The target is a ubiquitin-like domain-containing protein from Sphaerosporella brunnea, possibly a single domain of it: MGKNQRSTPPDGADIVVVITAHGLIDPMTIRVPAGETLQWLCYLLAHEFGIVSDHIVFIDEEGNSLPPMNHRVANLCYHGLQYQQFPRGWGYRFEAVIDE

The starting design is an 84-residue minibinder: SARREFYRRLLRRGEVTRVRDGVEYSIRLRQVSDPDVDPDDAVVEVQLTARRVGESGARVVTERVSGRRARAEFFAFLRMGRRQ

The predicted pose of the binder on its target:
């Protein structure tokens, strides 16, 4: 059984992110523009919750911290997350936790 | 500034979707003016969509507004998803 990534994002592709959080009623599906980092997503969520972006932590489905905020969302498949299809497109699922 | 650059990128193609009570709601932004203009003064198409999951029809509302207004509508949409 070889390592199976099944697929990685095409160059320049927007990435769909399905985010859960205690502060959200339902999972939120966000289309992340190509090339954007976790920091971009963090800014969007910080604006939504009216908080300082330093207080947001991203956690994968197994409870592990995602890589630092300057990492591109497209590259999360190289950090243990599964690139997979969702109703609105291909991308990743993870949780946002507000650390305060 | 980093804030202005964030808004500029958001206005190009920001898109958020959520499902509540069997209805899929989405907002999509598309800047129709020159990408180099001030984000507050950009001309942005805002598309709001509601579709009952499993059905083919959707209600779609599209408008062109300033970048400042588009941004306000986008975050108002996000705010509806927050717990009380």
């Amino acid at each position: 059984m070889g390592k199976n990534q099944r697929s990685t994002p095409p160059d320049g592709a927007d990435i769909v992110v399905v985010i859960t959080a205690h502060g959200l009623i339902d999972p939120m599906t966000i289309r992340v523009p190509a090339g954007e980092t976790l920091q971009w997503l963090c800014y969007l969520l910080a604006h939504e919750f009216g908080i300082v972006s330093d207080h947001i932590v991203f956690i994968d489905e197994e409870g592990n911290s995602l890589p630092p905020m300057n990492h591109r969302v497209a590259n999360l498949c190289y950090h243990g997350l599964q690139y997979q299809q969702f109703p609105r497109g291909w991308g990743y699922r993870f949780e946002a936790v507000i650390d305060e | 500034s980093a804030r202005r650059e964030f808004y500029r990128r958001l206005l190009r193609r920001g898109e958020v979707t959520r499902v509540r009570d069997g209805v899929e709601y989405s907002i999509r932004l598309r800047q129709v003016s020159d990408p180099d203009v001030d984000p507050d003064d950009a001309v942005v198409e805002v598309q709001l969509t509601a579709r009952r999951v499993g059905e083919s029809g959707a209600r779609v509302v599209t408008e062109r507004v300033s970048g400042r207004r588009a941004r306000a509508e986008f975050f108002a949409f996000l705010r509806m998803g927050r717990r009380q």

The site combines a strand, Met28 to Val32, with a helix bearing Trp40, Tyr43, Leu44, His47, Glu48 and Phe49. Loops supply the rim, including His22 to Pro27 and Arg88. The binder's first strand pairs with the target's strand, its two helices lie against the target's helix, and its tail reaches the His22 loop.

All structures and binding effects here are predicted by computation, and none is measured in a laboratory. Each variant changes the template, the best binder so far, and is compared with it.

The first variant changes arginine 3 to leucine, arginine 18 to glutamine, serine 26 to threonine and arginine 59 to glutamine. It is predicted to bind more tightly and becomes the template. Positions 3 and 59 stay off the target, position 18 trades a graze of the target's Pro27 for one of Met28, and position 26 still just brushes Arg88. The binder's Ala2 now rests on the target's Tyr43, while its Arg20 leaves Ile25. These small shifts neither explain the gain nor single out a change.

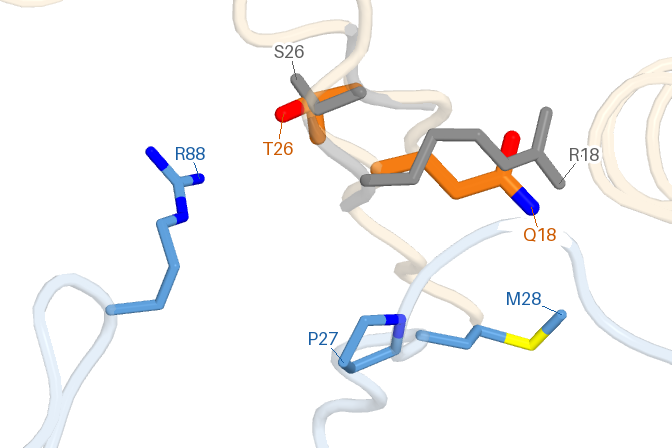
Arginine 18 to glutamine and serine 26 to threonine near the target's Pro27, Met28 and Arg88, with old side chains gray, new ones orange and target residues blue. These views use one predicted model apiece and draw its polar contacts as dashes; the description keeps to bonds found in a majority of the models.

With alanine 2 to isoleucine, glutamate 15 to aspartate, phenylalanine 75 to asparagine and leucine 78 to tyrosine, predicted binding is much weaker. No reliable bound arrangement emerges. In the template, Glu15 forms salt bridges with the target's Arg31 and Arg88, Phe75 lies on His47, and Leu78 fits among Met28, Leu44 and Glu48. Aspartate may fall short or tyrosine may crowd the site, but the effects cannot be separated.

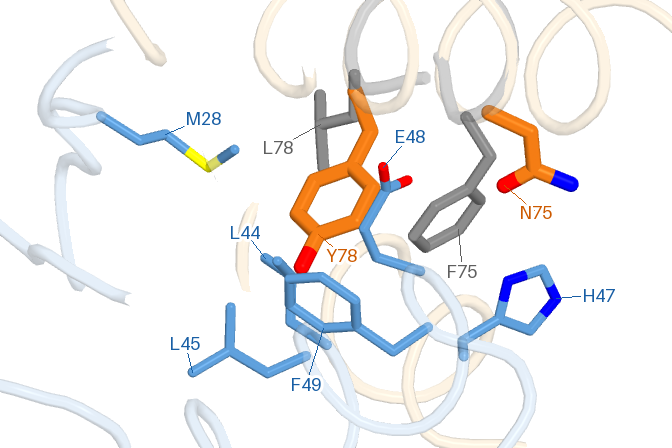
Leucine 78 to tyrosine and phenylalanine 75 to asparagine, overlaid on the template's pose near the target's Met28, Leu44, His47 and Glu48.

Changing valine 16 to leucine, valine 19 to alanine, glutamate 24 to arginine and leucine 78 to proline gives a far lower predicted affinity. The model cannot place this binder with confidence. Val16 normally nestles against the target's Met28 and Ile30, and Glu24 pairs with Arg88, which an arginine would repel. Proline at 78 is also suspect, since it tends to break a helix.

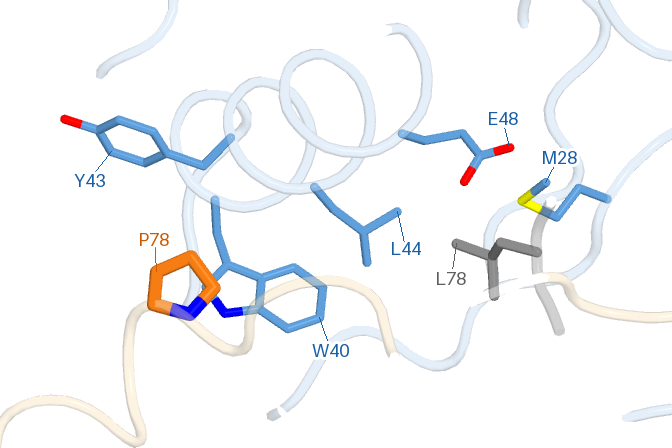
Leucine 78 to proline, overlaid on the template's pose near the target's Met28, Leu44 and Glu48.

The variant with phenylalanine 6 to serine, arginine 13 to lysine, glutamate 24 to arginine and phenylalanine 75 to asparagine is predicted to bind much more weakly. Its position on the target is uncertain. Small polar groups replace the rings that cover the target's Trp40, Tyr43, Leu44 and His47, and the charge facing Arg88 is reversed. Lysine at least keeps the charge that pairs with the target's Asp14.

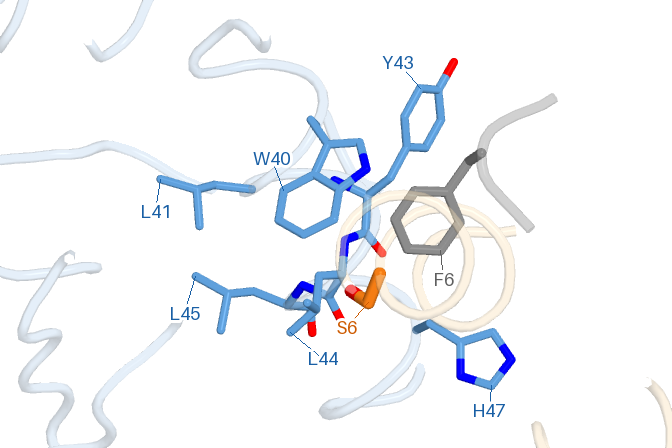
Phenylalanine 6 to serine, overlaid on the template's pose near the target's Trp40, Tyr43, Leu44 and His47.

Glutamate 15 to glutamine, valine 16 to alanine, leucine 78 to phenylalanine and arginine 83 to isoleucine together make predicted binding far weaker. No convincing complex forms. Glutamine cannot make salt bridges, and both side chains facing the target's Met28 change size. The binder also gives up Arg83, which hydrogen-bonds to the backbone of the target's His22 and Leu24. Any of these could contribute.

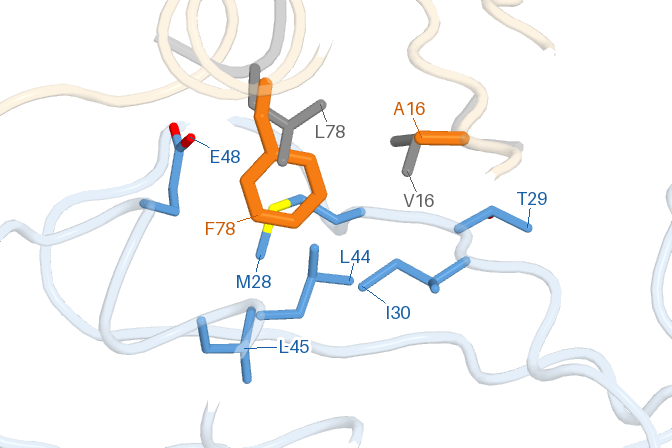
Leucine 78 to phenylalanine and valine 16 to alanine near the target's Met28, Ile30, Leu44 and Glu48.

With glutamate 15 to leucine alone, predicted affinity is much lower. The binder no longer has a dependable pose. Leucine could still make the backbone hydrogen bond to the target's Arg31, so the likely loss is the negative charge between Arg31 and Arg88. The same loss may contribute to the glutamine variant's result.

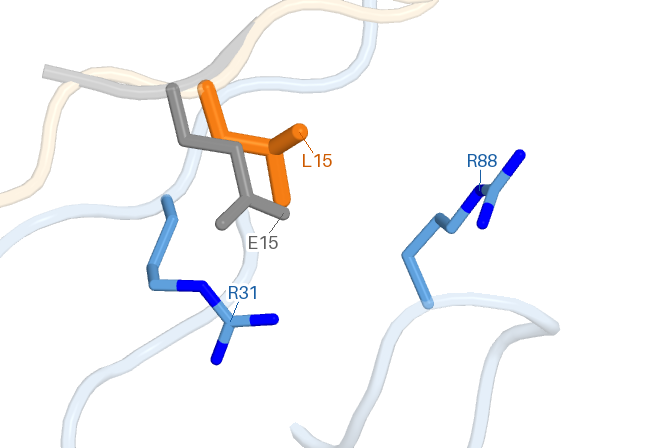
Glutamate 15 to leucine beside the target's Arg31 and Arg88.

Changing glycine 14 to valine gives a variant that is predicted to bind much more tightly, and it becomes the template. The glycine, in the binder's first strand, makes no lasting contact, whereas valine packs against the target's Trp40. It probably fills a hydrophobic gap, and its branched side chain, well suited to strands, may also steady the segment that pairs with the target.

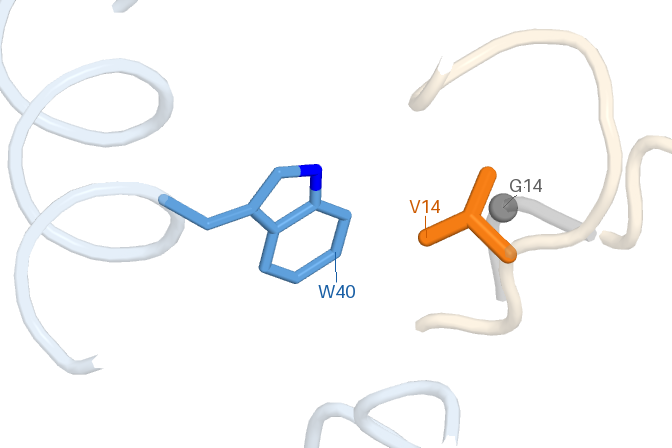
Glycine 14 to valine beside the target's Trp40.

For leucine 3 to methionine, leucine 10 to phenylalanine, arginine 28 to alanine and phenylalanine 74 to threonine, predicted binding is much weaker. Met3 reaches the target's Tyr43, Phe10 settles on Leu44, and Ala28 removes a positive charge near Arg88. However, Thr74 loses the ring's contact with Leu44, and the binder's Glu15, Thr17 and Arg82 lose packing. The missing ring is a plausible cause, though it is not isolated here.

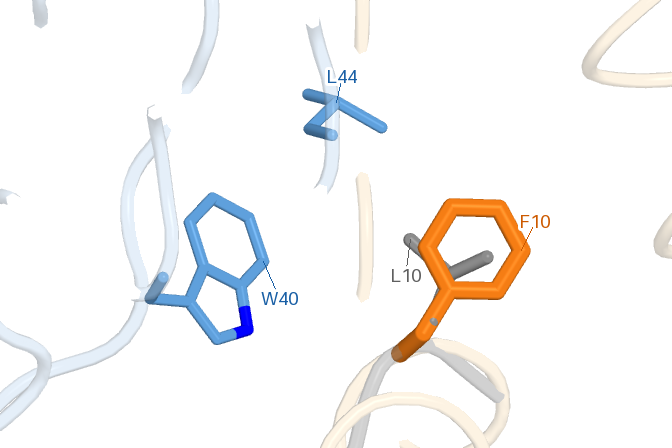
Leucine 10 to phenylalanine near the target's Trp40 and Leu44.

The binder's valine 32 to leucine leaves predicted affinity essentially unchanged, so the template stays. Neither side chain at this loop position holds on to the target. A new contact between the binder's Arg9 and the target's Trp40 brings no evident benefit.

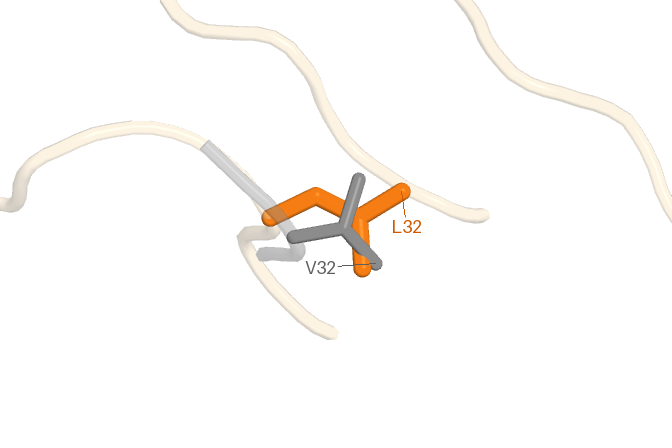
Valine 32 to leucine, with no target residue close enough to draw.

With glutamate 15 to proline, the binder is predicted to bind far more weakly. It cannot be placed reliably. Proline lacks both the charge that meets the target's Arg31 and Arg88 and a backbone NH for strand pairing. Since leucine fares poorly too, losing the glutamate side chain may be enough.

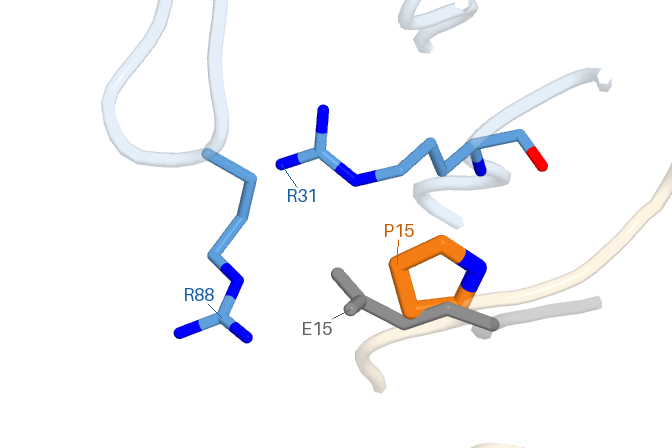
Glutamate 15 to proline, overlaid on the template's pose beside the target's Arg31 and Arg88.

Combining arginine 9 to asparagine, leucine 10 to isoleucine, valine 19 to isoleucine and arginine 83 to lysine makes predicted binding weaker. At position 9, a salt bridge to the target's Glu36 becomes a neutral hydrogen bond. Lys83 packs along the target's His22 loop but drops the hydrogen bond to Leu24, and the binder's Phe75 slips off Glu48. Ile10 gains packing on the target's Trp40, and position 19 still only grazes Asp26. The polar losses may outweigh the added packing.

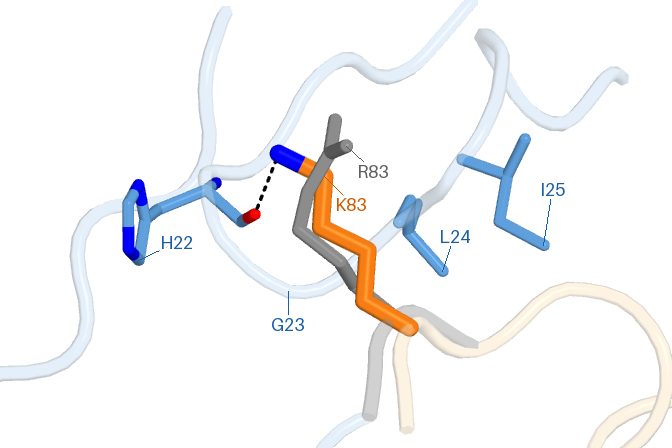
Arginine 83 to lysine against the target's His22, Gly23, Leu24 and Ile25.

After arginine 28 to tyrosine, predicted affinity is higher, and this variant becomes the template. The arginine, on the binder's second strand, sits close to the target's Arg88, while tyrosine only brushes Arg31. Relief of charge repulsion is a likely reason, a benefit that the accompanying changes could have masked with alanine. The interface also shifts: the binder's Phe6 gains a backbone hydrogen bond to the target's Trp40 and packing on His47, while its Val14 eases off Trp40 and its Thr17 and Arg79 lose hydrogen bonds.

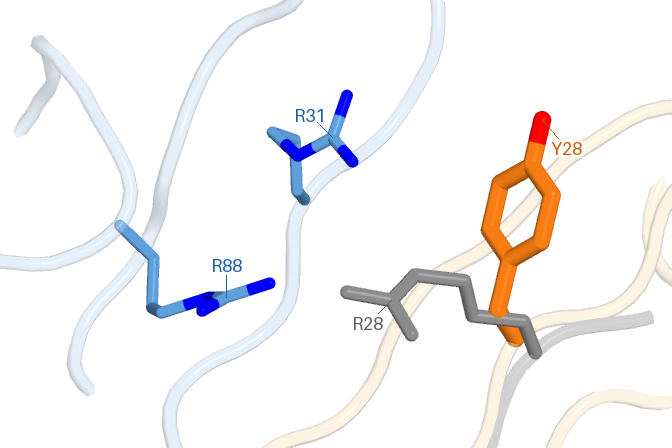
Arginine 28 to tyrosine near the target's Arg31 and Arg88.

Leucine 3 to threonine makes no real difference to predicted binding and is not kept. The leucine, early in the first helix, only skims the target's His47, so little is lost when threonine makes no contact.

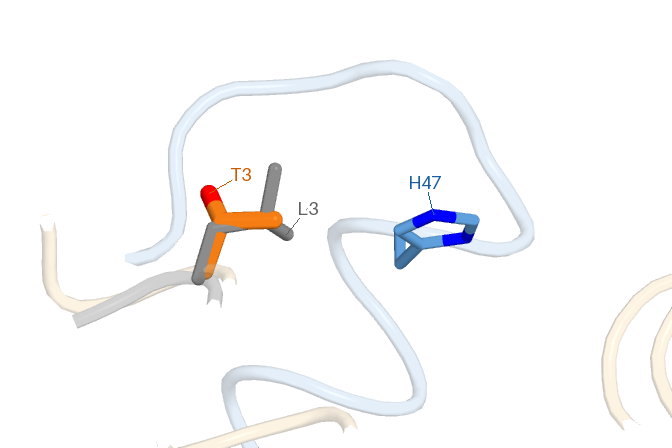
Leucine 3 to threonine near the target's His47.

The variant with phenylalanine 74 to valine is predicted to bind much more weakly. The ring packs from the second helix onto the target's Leu44, which valine scarcely reaches. The binder's Phe6 and Tyr7 also lose packing on the target's His47, suggesting that Phe74 helps position the first helix. This fits the earlier result with threonine.

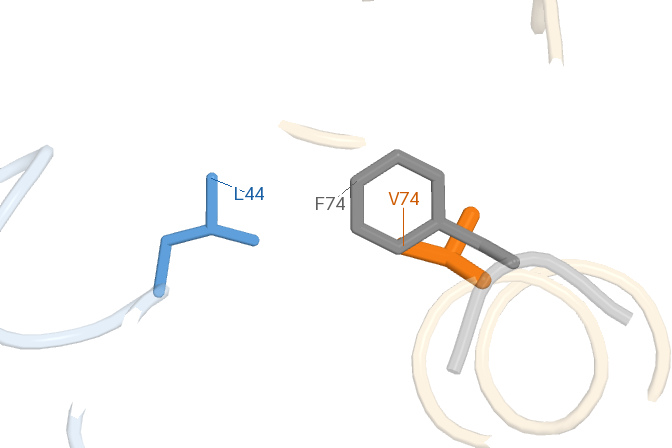
Phenylalanine 74 to valine beside the target's Leu44.

With arginine 79 to tyrosine, predicted affinity is about the same, and the template is retained. Both residues make only glancing contact with the target's Glu48, so a positive charge here appears to add little.

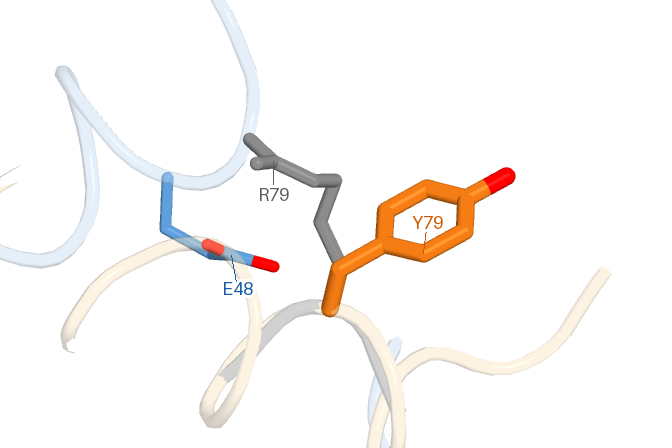
Arginine 79 to tyrosine near the target's Glu48.

Changing leucine 3 to valine, phenylalanine 6 to isoleucine, phenylalanine 74 to leucine and phenylalanine 75 to tyrosine lowers predicted affinity. Ile6 keeps the target's Tyr43 but loses Trp40, Leu44 and His47. Leu74 hardly reaches Leu44, Tyr75 no longer packs on it, and Val3 is off the target. The binder's Leu10 and Val14 gain packing on Leu44 and Trp40 respectively, which may soften the loss. Smaller aliphatic groups seem to cover this helix less well than rings.

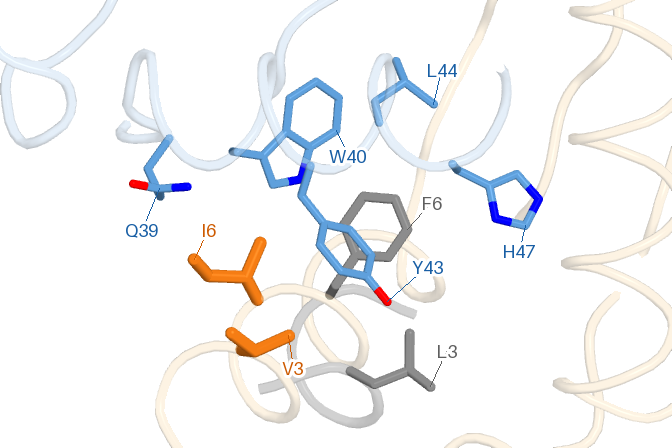
Phenylalanine 6 to isoleucine and leucine 3 to valine near the target's Trp40, Tyr43, Leu44 and His47.

When valine 14 is changed to leucine, predicted binding is far weaker. In the template, valine lightly touches the target's Ile30, Arg31, Val32 and Trp40. Leucine packs on Trp40, but the binder's Leu10 loses that ring, Phe6 loses its hydrogen bond to it, and Arg13 leaves the target's Pro33. The longer side chain probably displaces its neighbors, so the space seems to suit something larger than glycine but more compact than leucine.

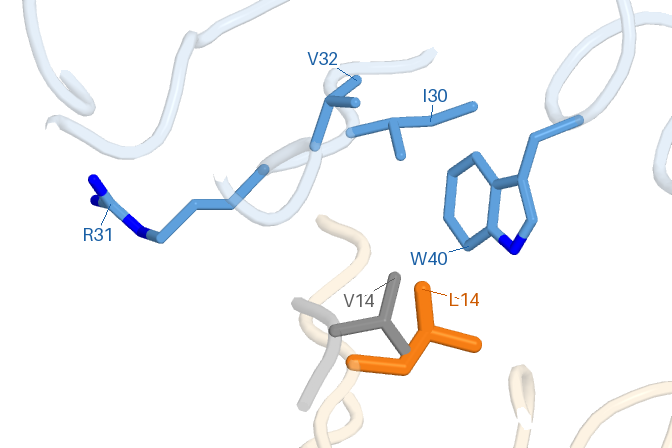
Valine 14 to leucine among the target's Ile30, Arg31, Val32 and Trp40.

Tyrosine 7 to leucine is predicted to bind about as tightly as the template and is not adopted. Tyrosine packs against the target's His47 and hydrogen-bonds to it, while leucine does neither. These contacts appear dispensable, perhaps because the binder's Phe6 and Phe75 also cover His47.

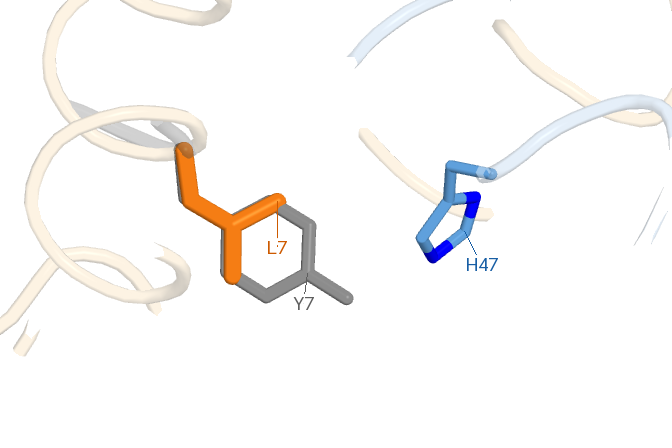
Tyrosine 7 to leucine near the target's His47.

The best design carries Leu3, Val14, Gln18, Thr26, Tyr28 and Gln59. It has a confidently modelled interface and is predicted to bind much more tightly than the start: SALREFYRRLLRRVEVTQVRDGVEYTIYLRQVSDPDVDPDDAVVEVQLTARRVGESGAQVVTERVSGRRARAEFFAFLRMGRRQ

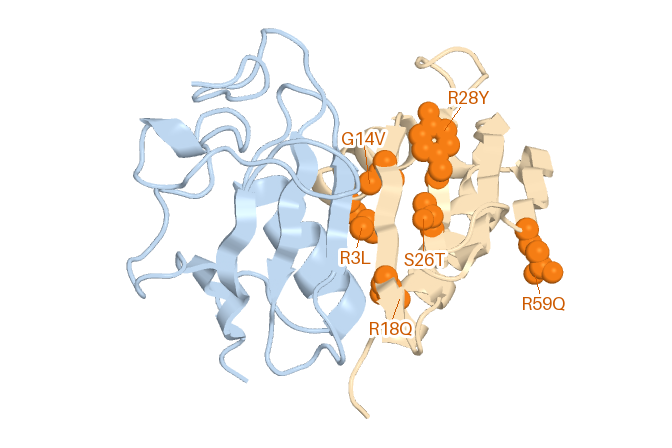
The final complex, with the target pale blue, the binder pale orange and side chains that differ from the start as orange spheres.

The predictions favor a binder that pairs with the target's strand and covers the neighboring helix with hydrophobic side chains. Single changes give the clearest evidence: glutamate at binder position 15 to meet the target's Arg31 and Arg88, compact valine at 14 beside Trp40, phenylalanine at 74 against Leu44, and neutral tyrosine in place of arginine at 28.

Combined changes suggest, less firmly, keeping the binder's Phe6 and Phe75 on the target's helix and its Val16 and Leu78 against Met28. The same holds at the rim, where the binder's Arg9, Glu24 and Arg83 meet the target's Glu36, Arg88 and His22 loop. Binder positions 3, 7, 32 and 79 tolerate the single changes tried.

The predictions argue against positive charge near the target's Arg88, proline in the binder's contacting strand or helix, a small side chain at 74, and either glycine or the bulk of leucine at 14.